# An antibody against the helices of a lactose-specific IIa protein

How does an antibody grip a helical surface where greasy side chains lie among amides, acids and histidines? Covering the nonpolar groups is favorable, but any polar group buried with them needs a partner to replace the water it loses. Our target is the lactose-specific IIa component of a phosphotransferase system (PTS) from Erysipelotrichaceae.

Target sequence: MKKEDLQIVAFQMISYAGEAVAAYVEALKLFRAGQIEESRKKYELGNENLNLCHTKQMEVIVKESNGENVPYSLVMTHAQDHYSTAYNLQLLCKIFMDKED

Starting antibody Fv: VH: QVQLQQSGSELVRPGASVKLSCKASGYTFAYSLLHWVKQRPGQGLEWIGTIFPVIEEIYYDEKFKNKATLTVDTSSSTAFMQLSSLTSEDSAVYFCTRDRPGSKSVYLLTYWGQGTLVTVSA VL: QAVVTQESALTTSPGETVTLTCRSSTGAVTTDNDPNWVQEKPDHFFTGLIGDDGSRVPGVPARFSGSLIGHKAALTITGAQTEDESVYFCALRYKTHLVFGGGTKLTVL

This is the structural model for those sequences.
Amino acid sequence: MKKEDLQIVAFQMISYAGEAVAAYVEALKLFRAGQIEESRKKYELGNENLNLCHTKQMEVIVKESNGENVPYSLVMTHAQDHYSTAYNLQLLCKIFMDKED
Amino acid sequence: QVQLQQSGSELVRPGASVKLSCKASGYTFAYSLLHWVKQRPGQGLEWIGTIFPVIEEIYYDEKFKNKATLTVDTSSSTAFMQLSSLTSEDSAVYFCTRDRPGSKSVYLLTYWGQGTLVTVSA
Amino acid sequence: QAVVTQESALTTSPGETVTLTCRSSTGAVTTDNDPNWVQEKPDHFFTGLIGDDGSRVPGVPARFSGSLIGHKAALTITGAQTEDESVYFCALRYKTHLVFGGGTKLTVL
């Protein structure tokens, strides 16, 4: 796997994770303001973007697990940090909004 | 809707520098790539470079590597391009452009600023 | 360095279908090149036409479509209108770099 191809995957992950973070933050704000339906819509938008981010991450993980050389990239490290941030915000949304997903 | 508002036209002397701005509104500024493009009269479009604001990762076309410097201020949702050592070849309209948020194709040129005219005159 | 090539000019008539093409000097154009189609209207007004799934950017008329045909990217206007008279640019991604075509001037008589 060439480093430049890995950078494009990292950019996609950061974009999806960033949208997920923004959506989850807005979901929590709406929930606190009593706007439950709009809060749930934002939560689902967060879930869609988190899943897209995870899918891109899995493309790299599968290649590495199959023995392909995956170069080190700080941009990819940033991308995985953004995924983890979004994932944790999803958990916080579940805790504060609705446990019955 | 994404909107890109660029700074006003510039009249500058050879050898000077100029700093152009591109203020984004609408969607989240930091999490999409932003591109800079040059258009000289009677000539097509040239890609100058790309910045990803949240991580400040930058790529330049080789021709602009020592001409342009891309920066961002995420707190004001503003991208900047500094052009140095200006010559008549740098006289052009300069555009910022970016993709829509949440796009899987991160290099799309969906939304464009109105352009900034730079004129280099002795 | 990659060179992206477009027809310099095309002429069509209202109601006709016209196809603009975009060729890469490095080989067949694929989805990995993220083909962009951009319209330049009078007074340097630029707007994107085709999105990342081949769908139209919001606000772009249904007569515009993007595709891959014969190893090239293609922009098809089905039932051209007089207001479609413009310059159309394609741009192709090569890894982290972007290259524009020379633009196609479309005339609608």

All structures here are computed, and so is every verdict on whether binding rises, falls or holds. Numbering runs sequentially along each chain. Antibody residues are marked heavy or light, and all others belong to the target. Each mutant is built on and compared with the current lead, initially the starting design.

## Around target Phe11 and Ile14

The first mutant has phenylalanine in place of heavy Tyr31 (CDR-H1), with leucine in place of heavy Phe52 and aspartate in place of heavy Tyr59 (both CDR-H2). It ranks far worse and yields no reliable pose. In the lead, heavy Tyr31 lies against Ile14, Gly18 and His82, heavy Phe52 against Phe11 and Ile14, and heavy Tyr59 against Phe11. Removing two rings and adding a charge beside Phe11 is plausibly costly.

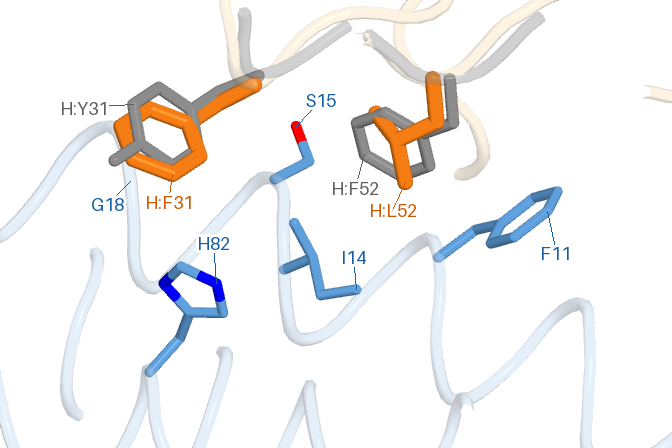
Heavy Tyr31 to phenylalanine and heavy Phe52 to leucine near Phe11, Ile14 and His82, with old side chains gray, new ones orange and target residues blue. Throughout, dashed lines are the polar contacts of just the one model drawn; only those that persist from model to model count as bonds in the text.

With leucine in place of heavy Val106 (CDR-H3), predicted affinity decreases. Both side chains touch Phe11 and Gln12, but the neighbors shift: some contacts form, while heavy Tyr107 leaves Phe11 and light Arg93 leaves Ile8. The extra carbon may crowd this spot.

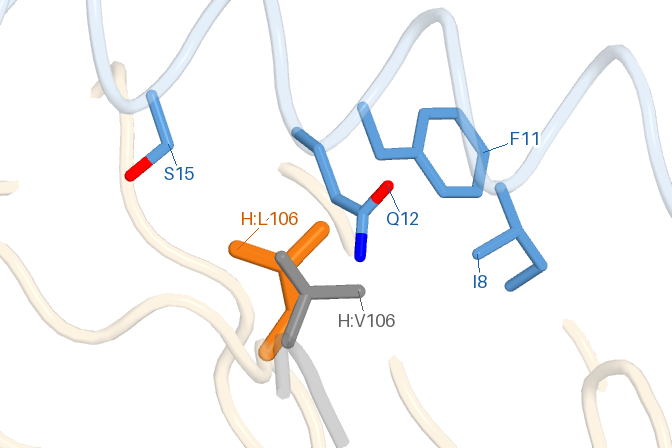
Leucine in place of heavy Val106, near Phe11 and Gln12.

Leucine in place of heavy Phe52, now with phenylalanine in place of heavy Tyr107 (CDR-H3), ranks far worse. The original rings together cover Ile8, Phe11 and Ile14. Without a trustworthy model of the mutant complex, we cannot separate the lost ring from the lost hydroxyl.

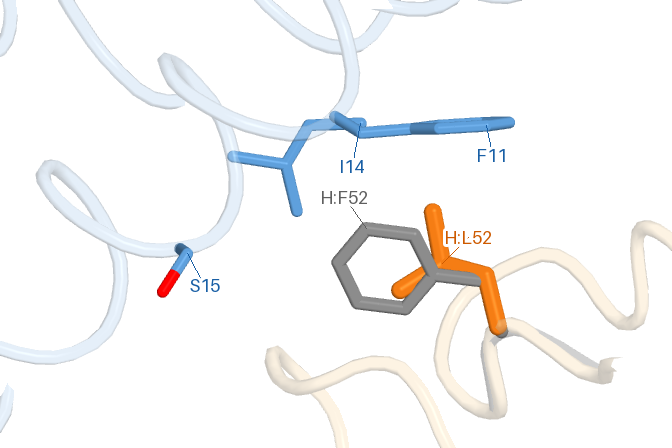
Leucine in place of heavy Phe52, near Phe11 and Ile14.

## The loops facing Asp5 and Ser15

Next come glycine in place of heavy Phe52, tyrosine in place of heavy Ser103 (CDR-H3) and glutamate in place of light Lys95 (CDR-L3). Predicted affinity decreases sharply, and no dependable pose emerges. Glycine would leave Phe11 and Ile14 less covered, while glutamate puts an acid where lysine paired with Asp5. Heavy Ser103 only grazed Ser15 and Tyr16.

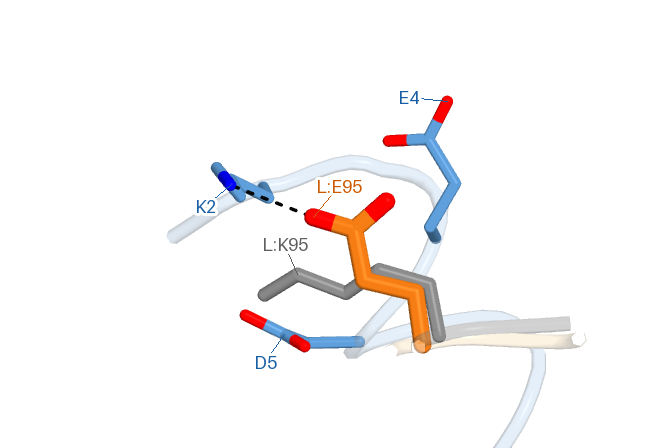
Glutamate in place of light Lys95, near Lys2, Glu4 and Asp5.

Serine in place of heavy Tyr31, arginine in place of heavy Gly102 (CDR-H3) and tyrosine in place of heavy Ser103 together rank far worse. The pose is again uncertain. The mutant gives up the ring over Ile14 and adds bulk where two small residues skimmed Ser15 and Tyr16, and either could hurt.

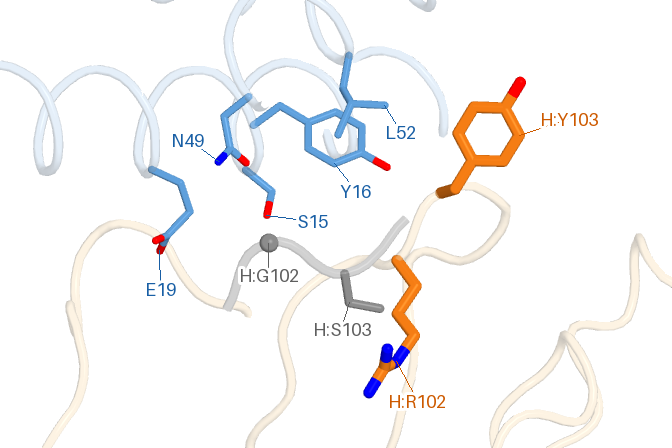
Arginine and tyrosine in place of heavy Gly102 and Ser103, laid onto the earlier design's pose near Ser15, Tyr16 and Glu19.

## Toward target Glu19, His78 and His82

Valine in place of heavy Ile55 (CDR-H2), with serine in place of heavy Pro101 (CDR-H3), ranks better. Valine keeps contact with Val75 and His78 but releases Ile14. Proline merely rested against Glu19, whereas serine hydrogen-bonds to it, a likely benefit beside a carboxylate. Both replacements enter the current lead.

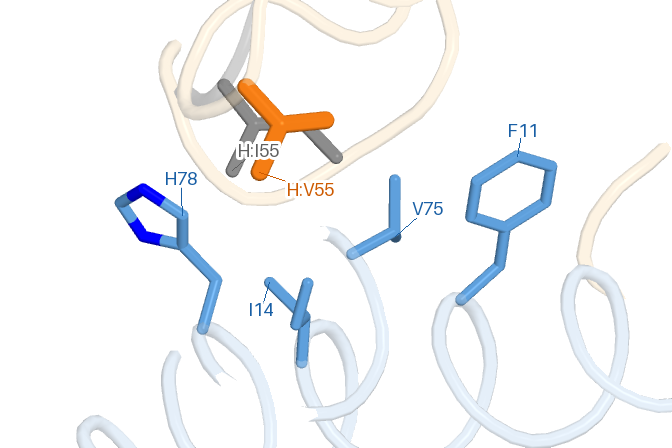
Valine in place of heavy Ile55, near Ile14, Val75 and His78.

The next mutant carries leucine in place of heavy Thr28 (CDR-H1), aspartate in place of heavy Val54 (CDR-H2) and glycine in place of light Lys95. Predicted affinity increases. Threonine hardly reached Ala22, while leucine lies along Gly18, Glu19 and Ala22. Aspartate trades valine's contact with Ile14 for hydrogen bonds to His78 and His82, and heavy Glu57 (CDR-H2) gains one to Gln7. These gains apparently outweigh the lost salt bridge to Asp5. All three replacements are carried forward.

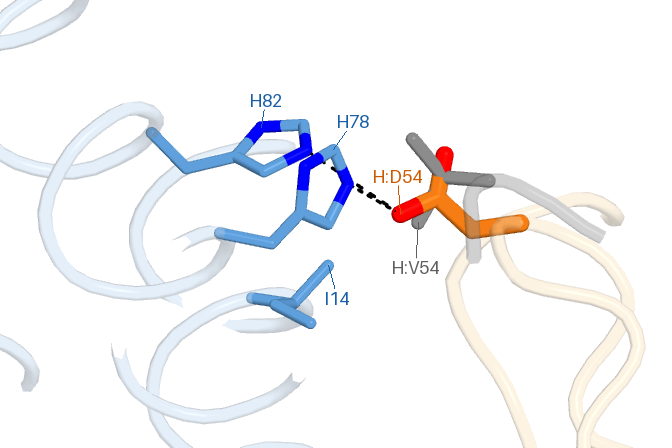
Aspartate in place of heavy Val54, near Ile14, His78 and His82.

Tyrosine in place of heavy Leu33 (CDR-H1), with aspartate in place of light Gly95, ranks far worse. Tyrosine touches Phe11, as leucine did. Aspartate reaches Lys2 for a salt bridge but sits close to the like-charged Asp5, and the hydrogen bond to Gln7 disappears. Repulsion, crowding or both may be responsible.

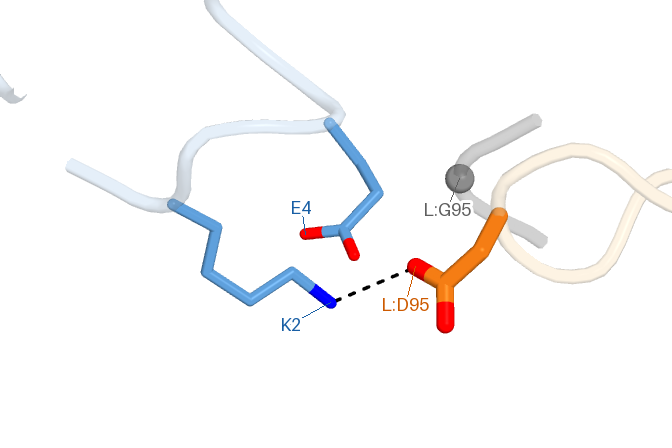
Aspartate in place of light Gly95, near Lys2 and Glu4.

Given alanine in place of heavy Leu28 and isoleucine in place of heavy Asp54, predicted affinity decreases steeply. Alanine makes no lasting contact with the target. Isoleucine touches His82 but cannot hydrogen-bond to either histidine, so two anchors appear to go at once.

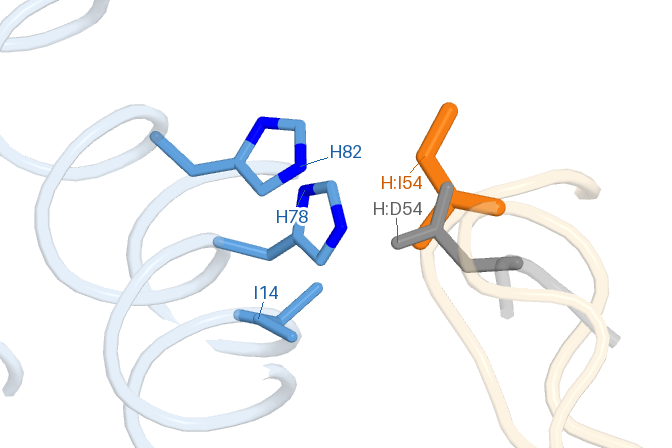
Isoleucine in place of heavy Asp54, near His78 and His82.

Valine in place of heavy Asp54 and proline in place of heavy Ser101 restore two starting residues, and the mutant ranks worse. The bonds to both histidines and to Gln7 vanish. Heavy position 101 makes only faint contact in either model, so the histidine bonds seem the likelier explanation.

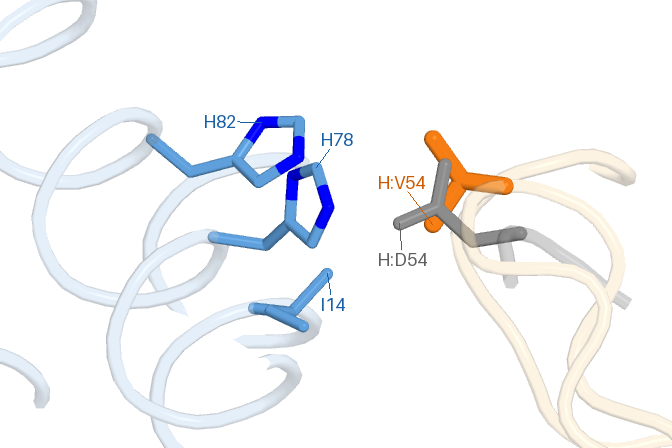
Valine in place of heavy Asp54, near Ile14, His78 and His82.

## The face bearing Ile14 and Gly18

With methionine in place of heavy Phe52, predicted affinity increases. It covers Phe11 and Ile14 just as the ring did. Heavy Asp54 now also touches Ile14, and the backbone hydrogen bond to Ser15 passes from heavy Tyr31 to heavy Gly102. A flexible, unbranched side chain may let its neighbors settle more closely. This mutant becomes the current lead.

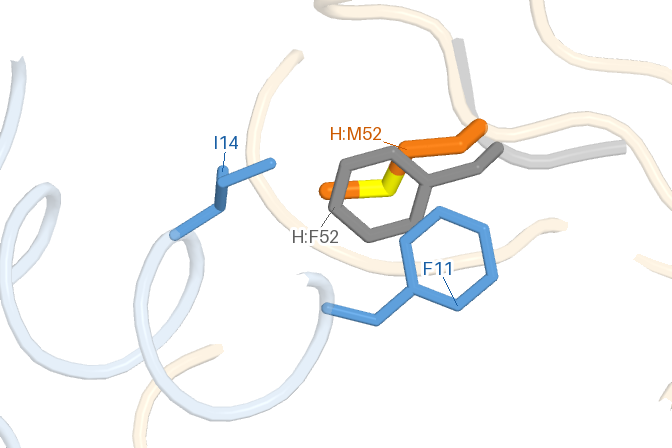
Methionine in place of heavy Phe52, near Phe11 and Ile14.

Tryptophan in place of heavy Tyr31, with asparagine in place of heavy Asp54, ranks worse. Tryptophan meets the same residues as tyrosine. Asparagine keeps both histidine bonds but leaves Ile14, and heavy Glu57 loses its bond to Gln7. The missing charge may matter, though the larger ring could equally be responsible.

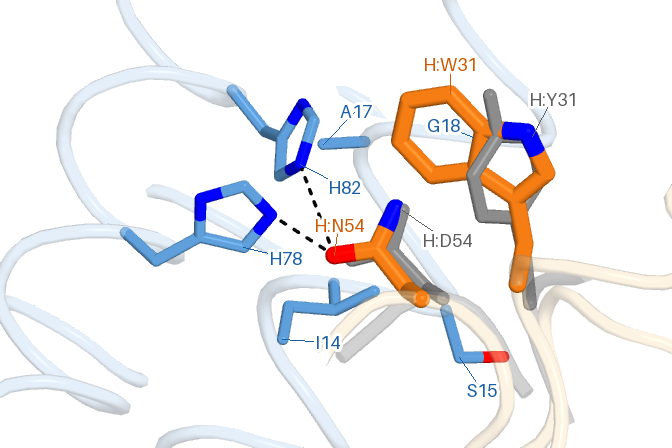
Tryptophan and asparagine in place of heavy Tyr31 and Asp54, near Ile14, His78 and His82.

Now tryptophan in place of heavy Tyr31 accompanies serine in place of heavy Gly102 and leucine in place of heavy Ser103. Predicted affinity decreases greatly. Tryptophan extends to Ala17, Val21 and Thr85, the new leucine reaches target Leu52, and backbone bonding moves from Ser15 to Tyr16. Glu19 gains a salt bridge with heavy Arg98 but loses heavy Leu28 and Ser101. New contacts apparently need not repay those they displace.

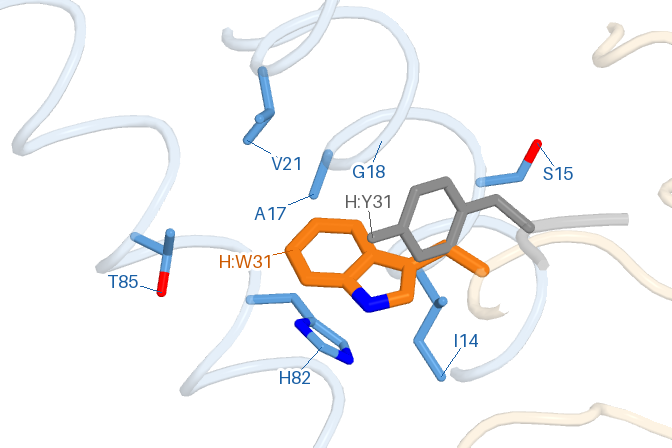
Tryptophan in place of heavy Tyr31, near Ile14, Ala17, Val21 and Thr85.

## From target Glu4 to Phe11

Alanine in place of light Gly95 leaves predicted affinity essentially unchanged. Its methyl group rests on Glu4, which glycine only brushed, seemingly to little effect. The current lead keeps glycine.

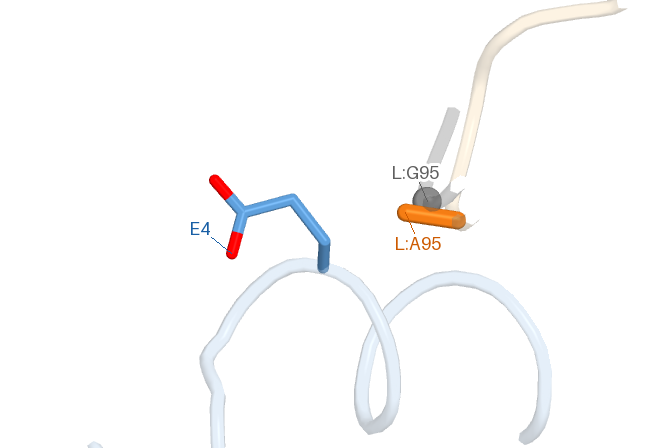
Alanine in place of light Gly95, near Glu4.

A mutant with threonine in place of heavy Val55, lysine in place of heavy Tyr59 and alanine in place of light Arg93 (CDR-L3) ranks far worse. The original residues lean on His78, Phe11 and Ile8, respectively. Weakening all three supports could explain why no convincing pose is found.

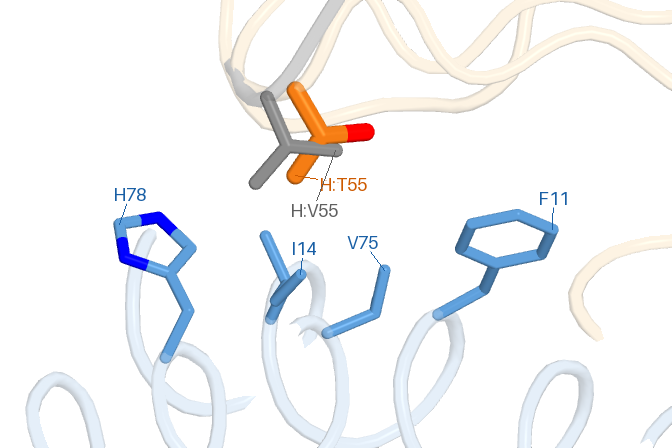
Threonine in place of heavy Val55, near Val75 and His78.

With alanine in place of heavy Leu28 and glutamine in place of heavy Glu57, predicted affinity decreases sharply. Alanine falls short of Glu19 and Ala22. Glutamine still touches Phe11, but the hydrogen bond to Gln7 passes to heavy Tyr59. Both mutants with this alanine fare badly, which suggests the leucine matters, although neither isolates it.

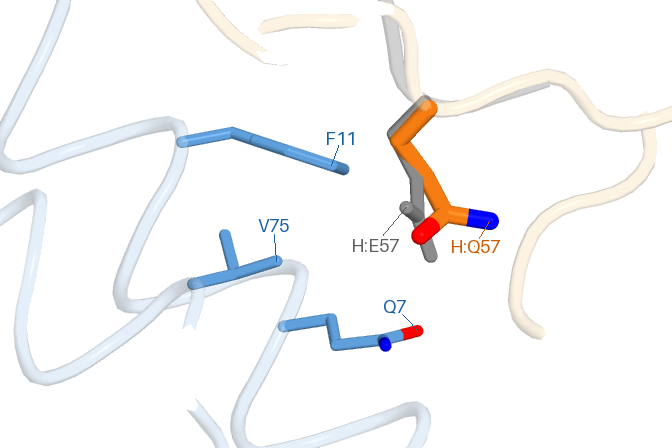
Glutamine in place of heavy Glu57, near Gln7 and Phe11.

## What this surface asks of a binder

The best design is the lead that gained methionine, and it ranks far better than the start. It carries heavy Leu28, Met52, Asp54, Val55 and Ser101, plus light Gly95.

Final sequence: VH: QVQLQQSGSELVRPGASVKLSCKASGYLFAYSLLHWVKQRPGQGLEWIGTIMPDVEEIYYDEKFKNKATLTVDTSSSTAFMQLSSLTSEDSAVYFCTRDRSGSKSVYLLTYWGQGTLVTVSA VL: QAVVTQESALTTSPGETVTLTCRSSTGAVTTDNDPNWVQEKPDHFFTGLIGDDGSRVPGVPARFSGSLIGHKAALTITGAQTEDESVYFCALRYGTHLVFGGGTKLTVL

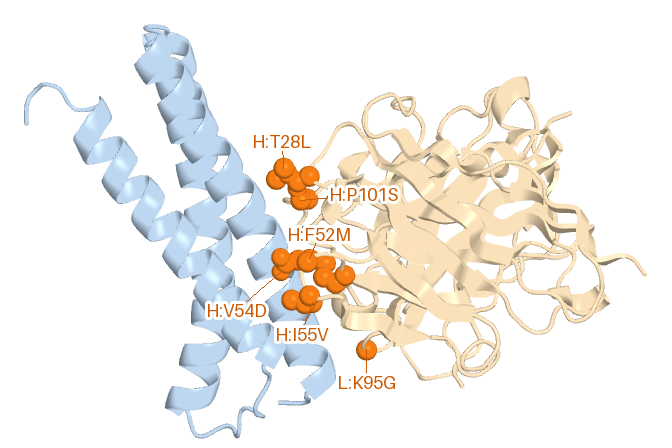
The final complex, with the target pale blue, the antibody pale orange and side chains that differ from the start as orange spheres.

The predictions favor close nonpolar cover of Ile8, Phe11 and Ile14, supplied by heavy Tyr31, Leu33, Met52, Tyr59, Val106 and Tyr107 and light Arg93. Single replacements show a preference for methionine over phenylalanine at heavy 52, and valine over leucine at heavy 106.

Around that center, on evidence from combined replacements, they favor matched polar partners: heavy Asp54 for His78 and His82, heavy Glu57 for Gln7, and heavy Ser101 for Glu19. Heavy 28 appears to need a nonpolar side chain long enough to reach Ala22, while glycine or alanine suffices at light 95.

The changes to avoid, each seen only alongside others, are added bulk at heavy 31, 33, 102 and 103, a charge at heavy 59, a nonpolar residue at heavy 54, and an acid at light 95 beside target Asp5.